A phenylalanine in one of the target's strands lay at the heart of the site studied here, with the aromatic side chains of a 78-residue helical minibinder gathered around it. The target was a protein from Hylemonella gracilis annotated as a transporter, and the sequence used may represent only one of its domains.

Target sequence: MLLVGMAVLASSAQAAGGHHAVDDATILAPRACVADAWVGDSATTLLHLGASCGVGPVEVGLSAEHERSLNSDSDYPSQTGLGLGLKWAHAVDPEVGLGLSYELGLDARPFPPEYALSSFNGLFTWTPSWSARREYALHLNIGTDIVDGRNGGGDEDYSRWGVALEWTPDGARLPAMMTDMGQWSFIGERFRRFEADYLRLGLRIGVGRNGNIDISRQQGVSGTDEGGRWFFGVTMPLEIR

Starting binder sequence: RRRFFLSILDFLLRLSPDPLSAAFFAFFVYFFARRAKRDGDMDEEEVEEIYEEILRRLSPRQYFFFRLFLDFFFRRRR

Co-folded model of the target and the binder:
Amino acid sequence: MLLVGMAVLASSAQAAGGHHAVDDATILAPRACVADAWVGDSATTLLHLGASCGVGPVEVGLSAEHERSLNSDSDYPSQTGLGLGLKWAHAVDPEVGLGLSYELGLDARPFPPEYALSSFNGLFTWTPSWSARREYALHLNIGTDIVDGRNGGGDEDYSRWGVALEWTPDGARLPAMMTDMGQWSFIGERFRRFEADYLRLGLRIGVGRNGNIDISRQQGVSGTDEGGRWFFGVTMPLEIR
Amino acid sequence: RRRFFLSILDFLLRLSPDPLSAAFFAFFVYFFARRAKRDGDMDEEEVEEIYEEILRRLSPRQYFFFRLFLDFFFRRRR
Repeated sequence: MLLVGMAVLASSAQAAGGHHAVDDATILAPRACVADAWVGDSATTLLHLGASCGVGPVEVGLSAEHERSLNSDSDYPSQTGLGLGLKWAHAVDPEVGLGLSYELGLDARPFPPEYALSSFNGLFTWTPSWSARREYALHLNIGTDIVDGRNGGGDEDYSRWGVALEWTPDGARLPAMMTDMGQWSFIGERFRRFEADYLRLGLRIGVGRNGNIDISRQQGVSGTDEGGRWFFGVTMPLEIR
Repeated sequence: RRRFFLSILDFLLRLSPDPLSAAFFAFFVYFFARRAKRDGDMDEEEVEEIYEEILRRLSPRQYFFFRLFLDFFFRRRR
């Protein structure tokens, strides 16, 4: 049960630049939209579809997730979640490479086992200028998930936090075969959700304007029985005029 | 600790011009201050000091949004 809720909630903040658990502080420009899809694979298969748009100073996102157990002995062999997200910038300083943003999320699983969640998150990004190409980024998330007591467990709030290091090496340092595919970024994340800690390592290949493909592996570190899980995702710009 | 929360509040409010962000940040700081009290790291007087500082610094428009966040997130506790 917690593993299913964790995966659904991890996807609610995927508004900028591919699938990863720790979100960055950037938001979509006004009228810029993206669609994304990803799959997570372990003892269960998790599918995610999402779309986000910049609406004035705010990024608005919608998502749907479906998880299916391949083991027919499960009491709940499939589950569907829906998500709504808002994200906006508090402060941006491009000269120092700092960003601070906030996000709010509402997520619901309307069928048994039913689930409702509201959340908020503070998002920090720093891209230090000591590299002329700003090859490195640090992301921090701090926030809370608040579970509706009607769905069992009482009204509980759970701290969430995450730290991510992202490295986007200069294309000149990479083999031409790799740079022909797109811009490569390597991401390491350590994060906490619902009293469980995780480590995720992955890569992202930027393709064209605002498109991405990504793959990562997440491993439970403490507070969970979850072993490893693979994620594969795509992000595609939507042109709206 | 109250000093940490007050310093963070002061620092970030100086960075934000718009009422929604300032109000949400004040809510963010207050929420975590109350959590620190729940966990035994702060007492009620320290949390009240943070709350009063927030009220002192917010404009009427910012206060309106701050109250909305409080009502939404704390009303869900039963």

All structures and binding outcomes were computed, and none was checked by experiment.

The central phenylalanine was target Phe120. In the starting model it was contacted by Phe24, Phe27, Phe28, Phe31 and Phe32 from the binder's second helix and by Phe73 from its fourth. On one side, binder Leu20 and Ser21 rested against target Trp88 and His90, respectively. On the other, binder Arg35 and Arg38 formed salt bridges with target Asp157. A script chose the changes, and each candidate was built from and compared with the best design so far, termed the parent.

## Candidate 1: Phe69Leu

In silico, Phe69Leu sharply lowered affinity for the target. Binder Phe69, in the fourth helix, had only grazed target Leu104, and the leucine variant could not be placed on the target with confidence. Leucine keeps the hydrophobic character of phenylalanine but lacks its flat ring and some of its reach. So light a contact did not explain so large a loss, although the ring may have helped to support the binder's own helices. The starting design remained the parent.

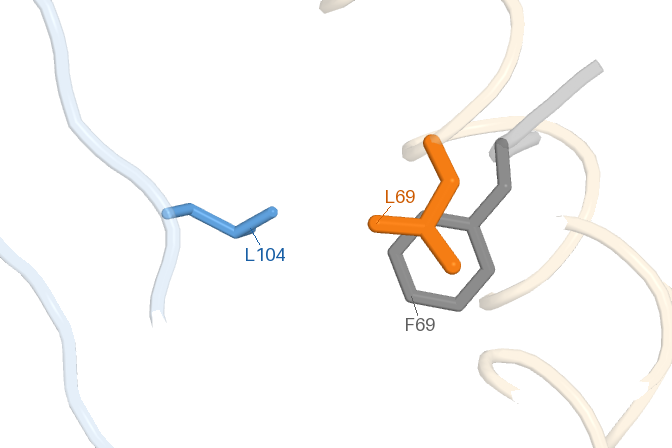
Phe69Leu is shown near target Leu104, with the old side chain in gray, the new one in orange and target residues in blue. In every panel, a dashed line is a polar contact in that particular model; the text counts only contacts that most of the models share.

## Candidate 2: Leu15Thr

The change examined next was Leu15Thr, and predicted binding improved greatly. Binder Leu15, in the first helix, had made no persistent contact with the target. Thr15 packed against target Val92 and formed a backbone hydrogen bond with target His90. Elsewhere, binder Ser21 gained a hydrogen bond and packing with target Tyr102, and binder Phe72 came to rest on target Ser118.

Threonine is short and branched, with both a methyl and a hydroxyl group, which plausibly suited a spot where a valine adjoined a histidine. The more distant gains suggested that the binder as a whole had settled differently on the strands. Leu15Thr was carried forward.

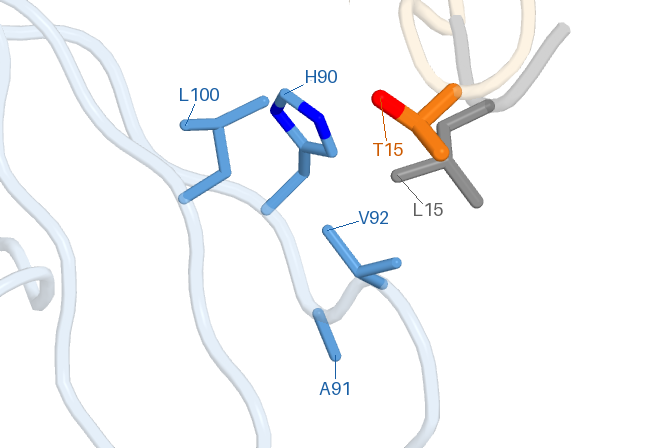
Leu15Thr is shown with target His90, Ala91, Val92 and Leu100.

## Candidate 3: Arg38Leu + Phe72Lys

The Arg38Leu + Phe72Lys variant's predicted engagement with the target weakened drastically. In the parent, binder Arg38 in the second helix formed a salt bridge with target Asp157, while binder Phe72 in the fourth packed against target Leu106 and Ser118. No reliable bound arrangement emerged for the variant. Leucine could not have paired with the aspartate, and lysine would have brought a charge next to a hydrophobic leucine. Either change, or both, could have been responsible, and neither was kept.

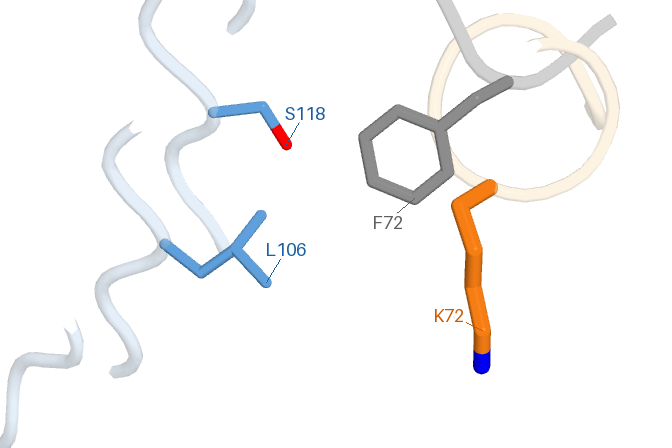
Phe72Lys is shown with target Leu106 and Ser118.

## Candidate 4: Arg61Glu + Phe72Tyr

Against the parent, the Arg61Glu + Phe72Tyr variant won on predicted affinity. Binder position 61, in the fourth helix, had no lasting target contact as either arginine or glutamate. At position 72, tyrosine kept the packing on target Ser118 and added a hydrogen bond to it, while the contact with target Leu106 was lost.

An aromatic ring bearing a hydroxyl is a reasonable partner for a serine at the margin of a hydrophobic patch. The charge reversal at position 61 could nevertheless have acted indirectly, so the gain could not be assigned to one change. Both were carried forward.

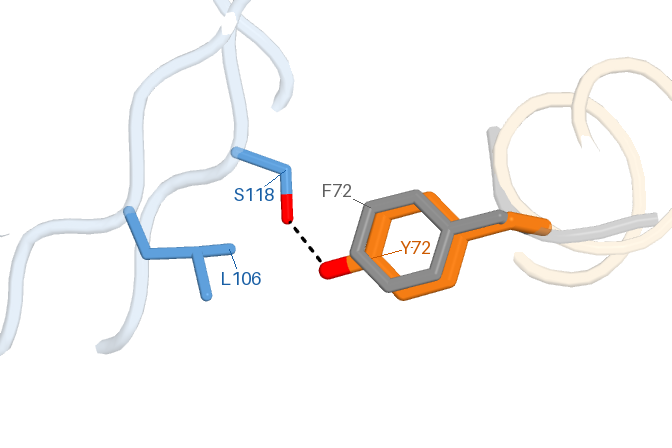
Phe72Tyr is shown with target Leu106 and Ser118.

## Candidate 5: Leu12Ile + Thr15Trp

Compared with the parent, Leu12Ile + Thr15Trp likely lost on binding, and by a wide margin. Both positions lay in the binder's first helix and had been hydrogen bonded to target His90, Leu12 through a backbone bond. The variant's position on the target was too uncertain for new contacts to be assigned. Tryptophan is far bulkier than threonine and may have crowded this edge of the site, while the branching of isoleucine close to the backbone may have disturbed the helix. The two effects were not separated, and the parent was retained.

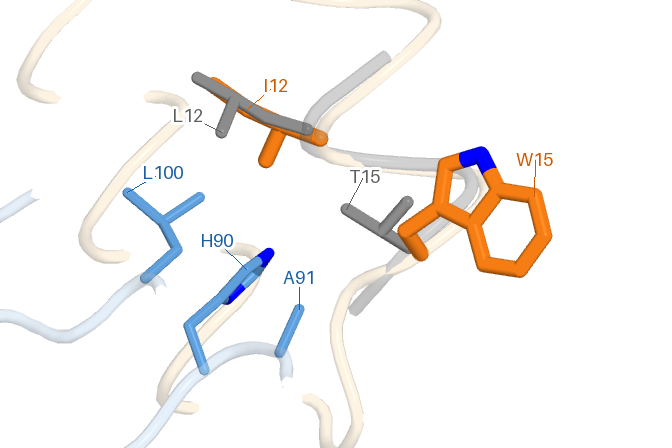
Leu12Ile + Thr15Trp is shown laid onto the parent's pose, with target His90, Ala91 and Leu100.

## Candidate 6: Phe24Tyr

With Phe24Tyr in place, computed binding fell steeply. Binder Phe24, in the second helix, had packed against target Tyr102, Leu104 and Phe120, and the tyrosine variant yielded no trustworthy model of the complex. The only chemical difference was a hydroxyl group. Among these largely nonpolar neighbors it probably lacked room or a hydrogen-bonding partner to repay the cost of leaving water. The same substitution had been accommodated at position 72, where a serine was within reach. Phe24 was kept.

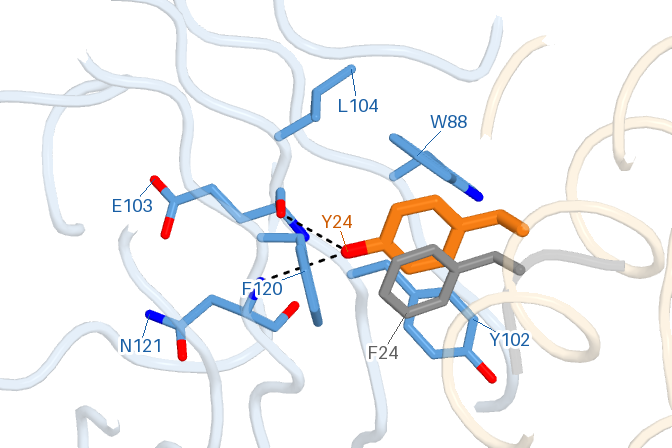
Phe24Tyr is shown with target Trp88, Tyr102, Glu103, Leu104, Phe120 and Asn121.

## Candidate 7: Leu12Lys

In silico, Leu12Lys greatly reduced affinity for the target. The parent's backbone hydrogen bond between binder Leu12 and target His90 did not account for this, since lysine has the same backbone. The variant could not be positioned reliably, leaving the cause open. One possibility was that a charged side chain was unwelcome near target Leu100 and Tyr102. Together with the earlier candidate containing isoleucine here, the result suggested caution in replacing this leucine, and the parent stood.

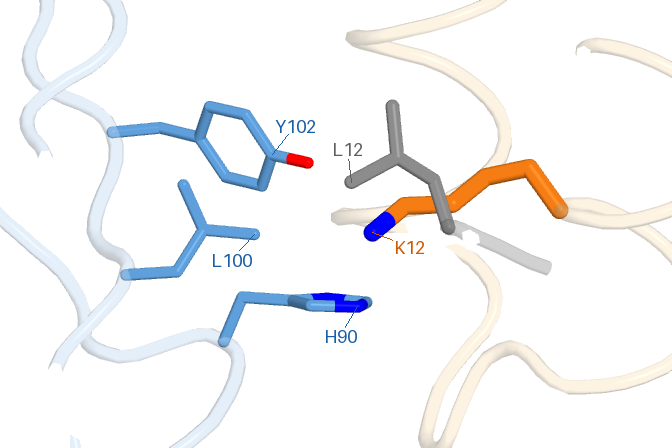
Leu12Lys is shown with target His90, Leu100 and Tyr102.

## Candidate 8: Phe31Trp

The next change was Phe31Trp, for which modelled binding improved. Binder Phe31, in the second helix, had packed against target Phe120 and Thr144. Trp31 preserved these contacts, extended the packing to target Ile146 and Asp157, and formed a hydrogen bond with Thr144. The indole ring offers a broader surface than a phenyl ring and carries an NH donor. It therefore appeared well matched to this boundary between the hydrophobic center and the polar rim. Phe31Trp was carried forward.

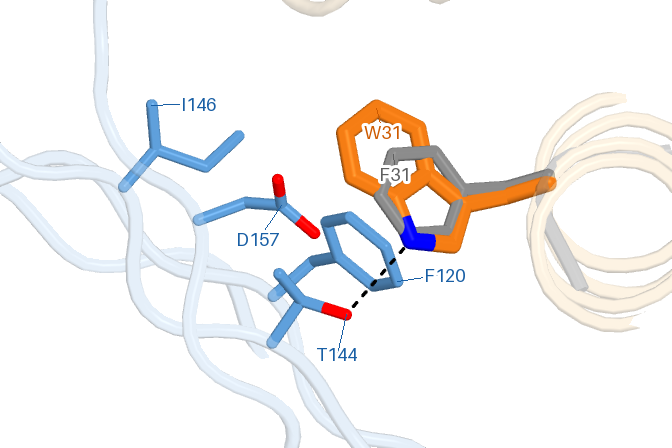
Phe31Trp is shown with target Phe120, Thr144, Ile146 and Asp157.

## Candidate 9: Arg77Lys

The Arg77Lys variant's engagement with the target likely remained steady. Binder Arg77, near the end of the fourth helix, had formed a salt bridge with target Asp157, whereas Lys77 merely brushed target Asp155. The bridge may have been dispensable because binder Arg35 and Arg38 also served Asp157, and because lysine preserved the positive charge. With no gain predicted, the change was not adopted.

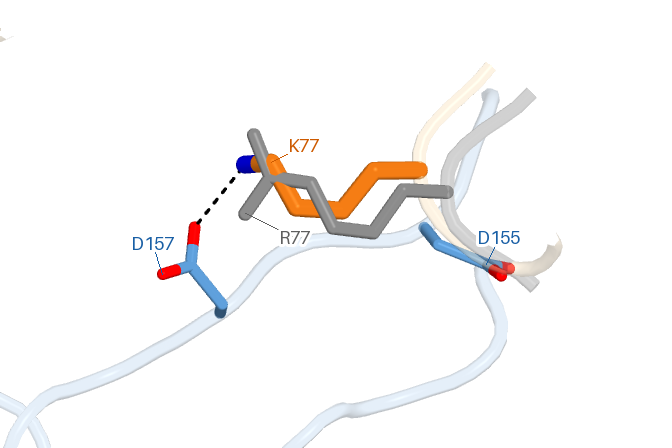
Arg77Lys is shown with target Asp155 and Asp157.

## Candidate 10: Arg1Ser + Leu70Val

Against the parent, the Arg1Ser + Leu70Val variant tied on predicted affinity. Binder position 1 lay at the start of the chain and position 70 in the fourth helix, and neither made sustained contact with the target before or after. Removing a terminal charge and shortening a hydrophobic side chain away from the interface thus appeared to matter little. The parent was unchanged.

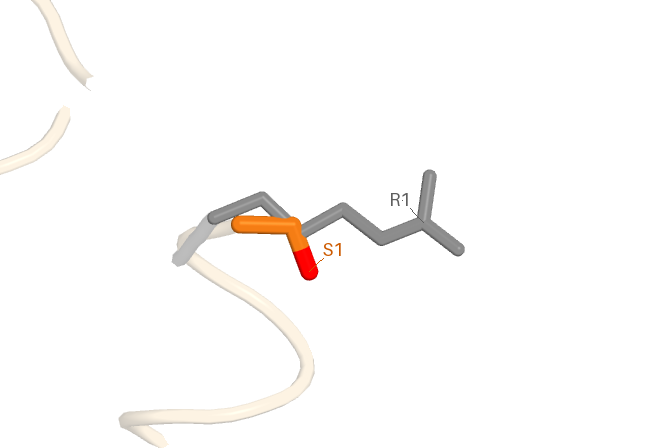
Arg1Ser is shown, with no target residue close enough to be drawn.

## Candidate 11: Arg76Lys

Relative to the parent, Arg76Lys likely tied on binding. Binder Arg76, in the fourth helix, had hydrogen bonded to target Ser118 and formed salt bridges with the loop residues Asp148 and Asp155. Lys76 made only glancing contact with these and with target Ile146. Arginine's broad guanidinium group can span several partners more readily than lysine's amine, but these bonds seemed to contribute little overall, perhaps because water competes for them at the rim. Arg76 was retained.

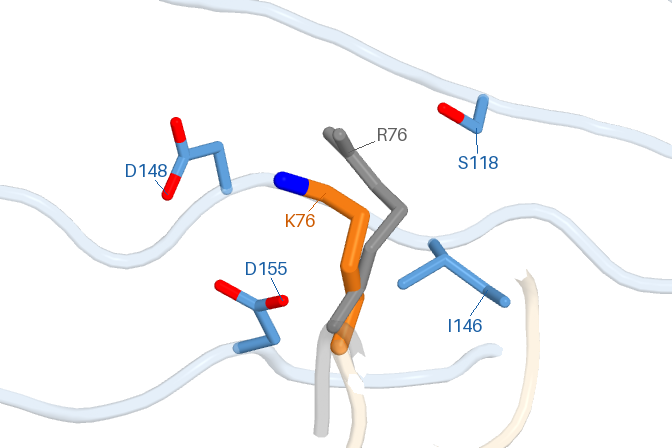
Arg76Lys is shown with target Ser118, Ile146, Asp148 and Asp155.

## Candidate 12: Phe25Ser + Tyr72Phe

With Phe25Ser + Tyr72Phe in place, predicted binding stayed level. Binder Phe25, in the second helix, had packed against target Leu100 and Tyr102, whereas Ser25 hydrogen bonded to Tyr102. Restoring Phe72 gave up the hydrogen bond and packing with target Ser118 and recovered contact with target Leu106.

Neighboring interactions also shifted. Binder Thr15 lost its packing on target Val92 and its backbone bond to His90, although it still hydrogen bonded to that histidine, and binder Leu12 gained a backbone bond there. At target Trp88, packing by binder Leu20 gave way to a hydrogen bond from binder Ser21. These exchanges may have balanced one another, and they indicated that Tyr72 was not essential in this setting. Neither change was kept.

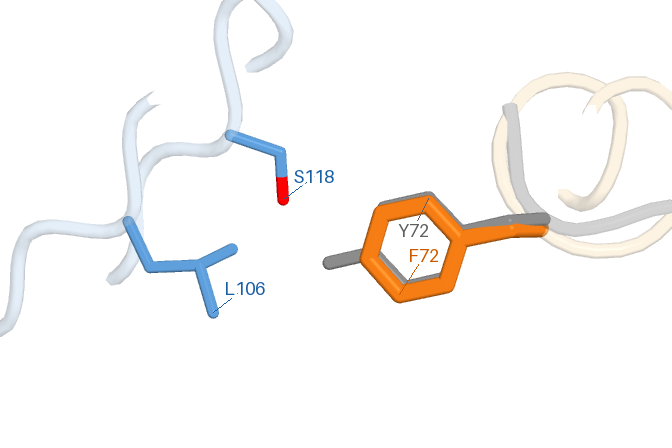
Tyr72Phe is shown with target Leu106 and Ser118.

## Candidate 13: Phe25Tyr + Trp31Phe

In silico, Phe25Tyr + Trp31Phe left affinity for the target essentially unaltered. Binder Tyr25 still packed against target Tyr102 and traded the contact with target Leu100 for a hydrogen bond to target His90. Binder Phe31 retained packing on target Phe120 and Thr144 but lost the tryptophan's hydrogen bond and its reach to Ile146 and Asp157. Since tryptophan alone had been favorable, Tyr25 may have offset its removal, though Tyr25 was not tested separately. The parent was retained.

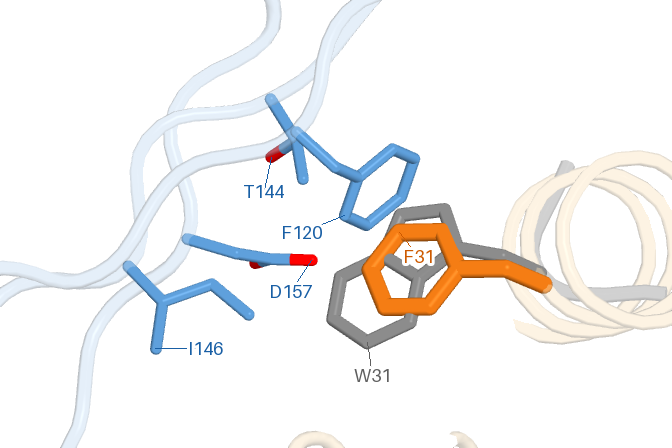
Trp31Phe is shown with target Phe120, Thr144, Ile146 and Asp157.

## Candidate 14: Ser16Gln

The change considered here was Ser16Gln, and computed binding held. Binder Ser16, in the loop after the first helix, had only skimmed target His90. The longer glutamine also approached target Leu100 but engaged neither residue firmly, so its extra length apparently found no useful partner. The change was not carried forward.

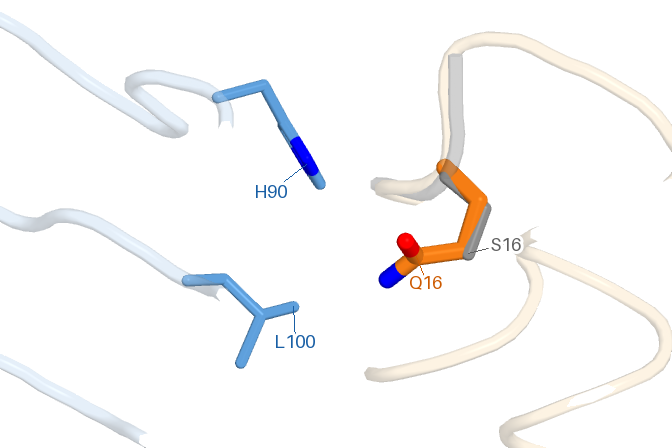
Ser16Gln is shown with target His90 and Leu100.

## Candidate 15: Arg76His

The Arg76His variant's engagement with the target was predicted to stay about the same. Binder His76 packed against target Asp155, without the arginine's hydrogen bond to Ser118 or its salt bridges to Asp148 and Asp155. Histidine is shorter and mostly uncharged at neutral pH, so this result suggested that even the positive charge was optional here. The parent again stood.

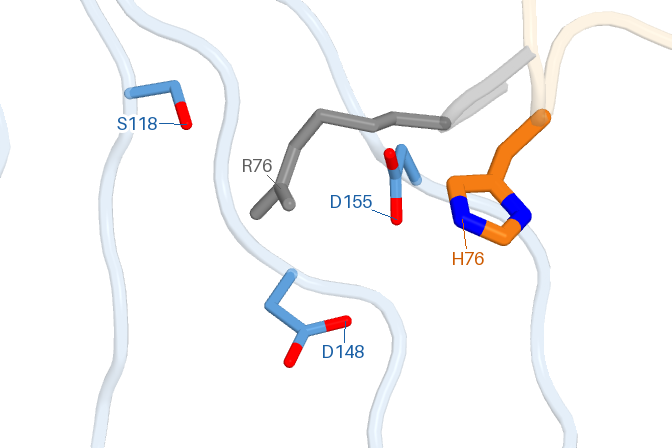
Arg76His is shown with target Ser118, Asp148 and Asp155.

## Candidate 16: Arg35Tyr + Arg38Glu

Against the parent, the Arg35Tyr + Arg38Glu variant lost heavily on predicted affinity. Both arginines, in the binder's second helix, had formed salt bridges with target Asp157, and Arg35 had also hydrogen bonded to target Ser159. No dependable complex was obtained for the variant. The changes removed both positive charges and put a negative one near the aspartate, making lost attraction and added repulsion plausible causes. Both candidates lacking Arg38 fared poorly, but each carried a second change, so its individual role remained unresolved. Neither change was adopted.

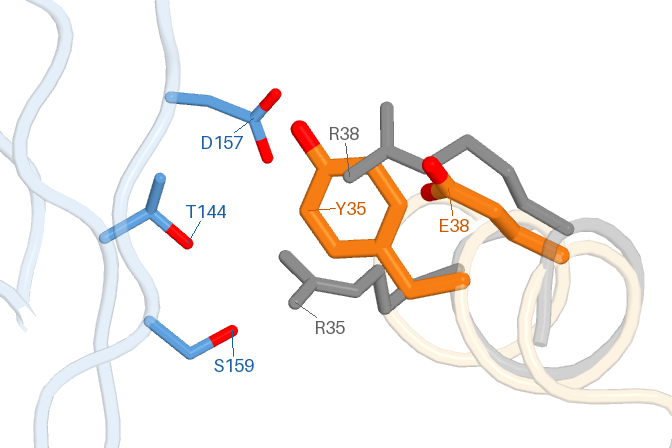
Arg35Tyr + Arg38Glu is shown laid onto the parent's pose, with target Thr144, Asp157 and Ser159.

## Resulting design and site preferences

The best design overall was candidate 8, which carried Leu15Thr + Phe31Trp + Arg61Glu + Phe72Tyr. Its interface was modelled with confidence, and it was predicted to bind far better than the starting design.

Final binder sequence: RRRFFLSILDFLLRTSPDPLSAAFFAFFVYWFARRAKRDGDMDEEEVEEIYEEILRRLSPEQYFFFRLFLDYFFRRRR

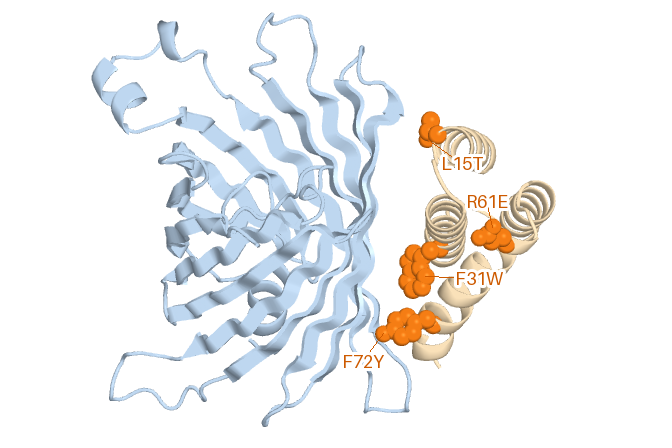
The whole final complex is shown with the target in pale blue, the binder in pale orange and the side chains that differ from the start as orange spheres.

The predictions favored an aromatic core laid across target Phe120 and its neighbors Tyr102, Leu104, Ile142 and Ile146. Binder Phe24, Phe27, Phe28, Phe32 and Phe73 supplied it, although only Phe24 among these was varied. Phe69, which packed on target Leu104 in the final model, was strongly preferred to leucine. At the core's edge, position 31 favored tryptophan, able both to pack and to hydrogen bond with target Thr144. Position 72 accepted phenylalanine or tyrosine, and position 25 accepted serine or tyrosine in the combinations tried.

Near target His90 and Val92, the models favored a compact threonine at binder position 15, with Leu12 resting on target Leu100. At the acidic end, they favored keeping binder Arg35 and Arg38 opposite target Asp157, whereas positions 76 and 77 tolerated the loss of their salt bridges. The changes to avoid on this evidence were a hydroxyl on the ring at position 24, lysine at 12 and leucine at 69. Less certainly, because they were tested only in pairs, the predictions also argued against isoleucine at 12, great bulk at 15, a charge at 72 and removal of the positive charges at 35 and 38.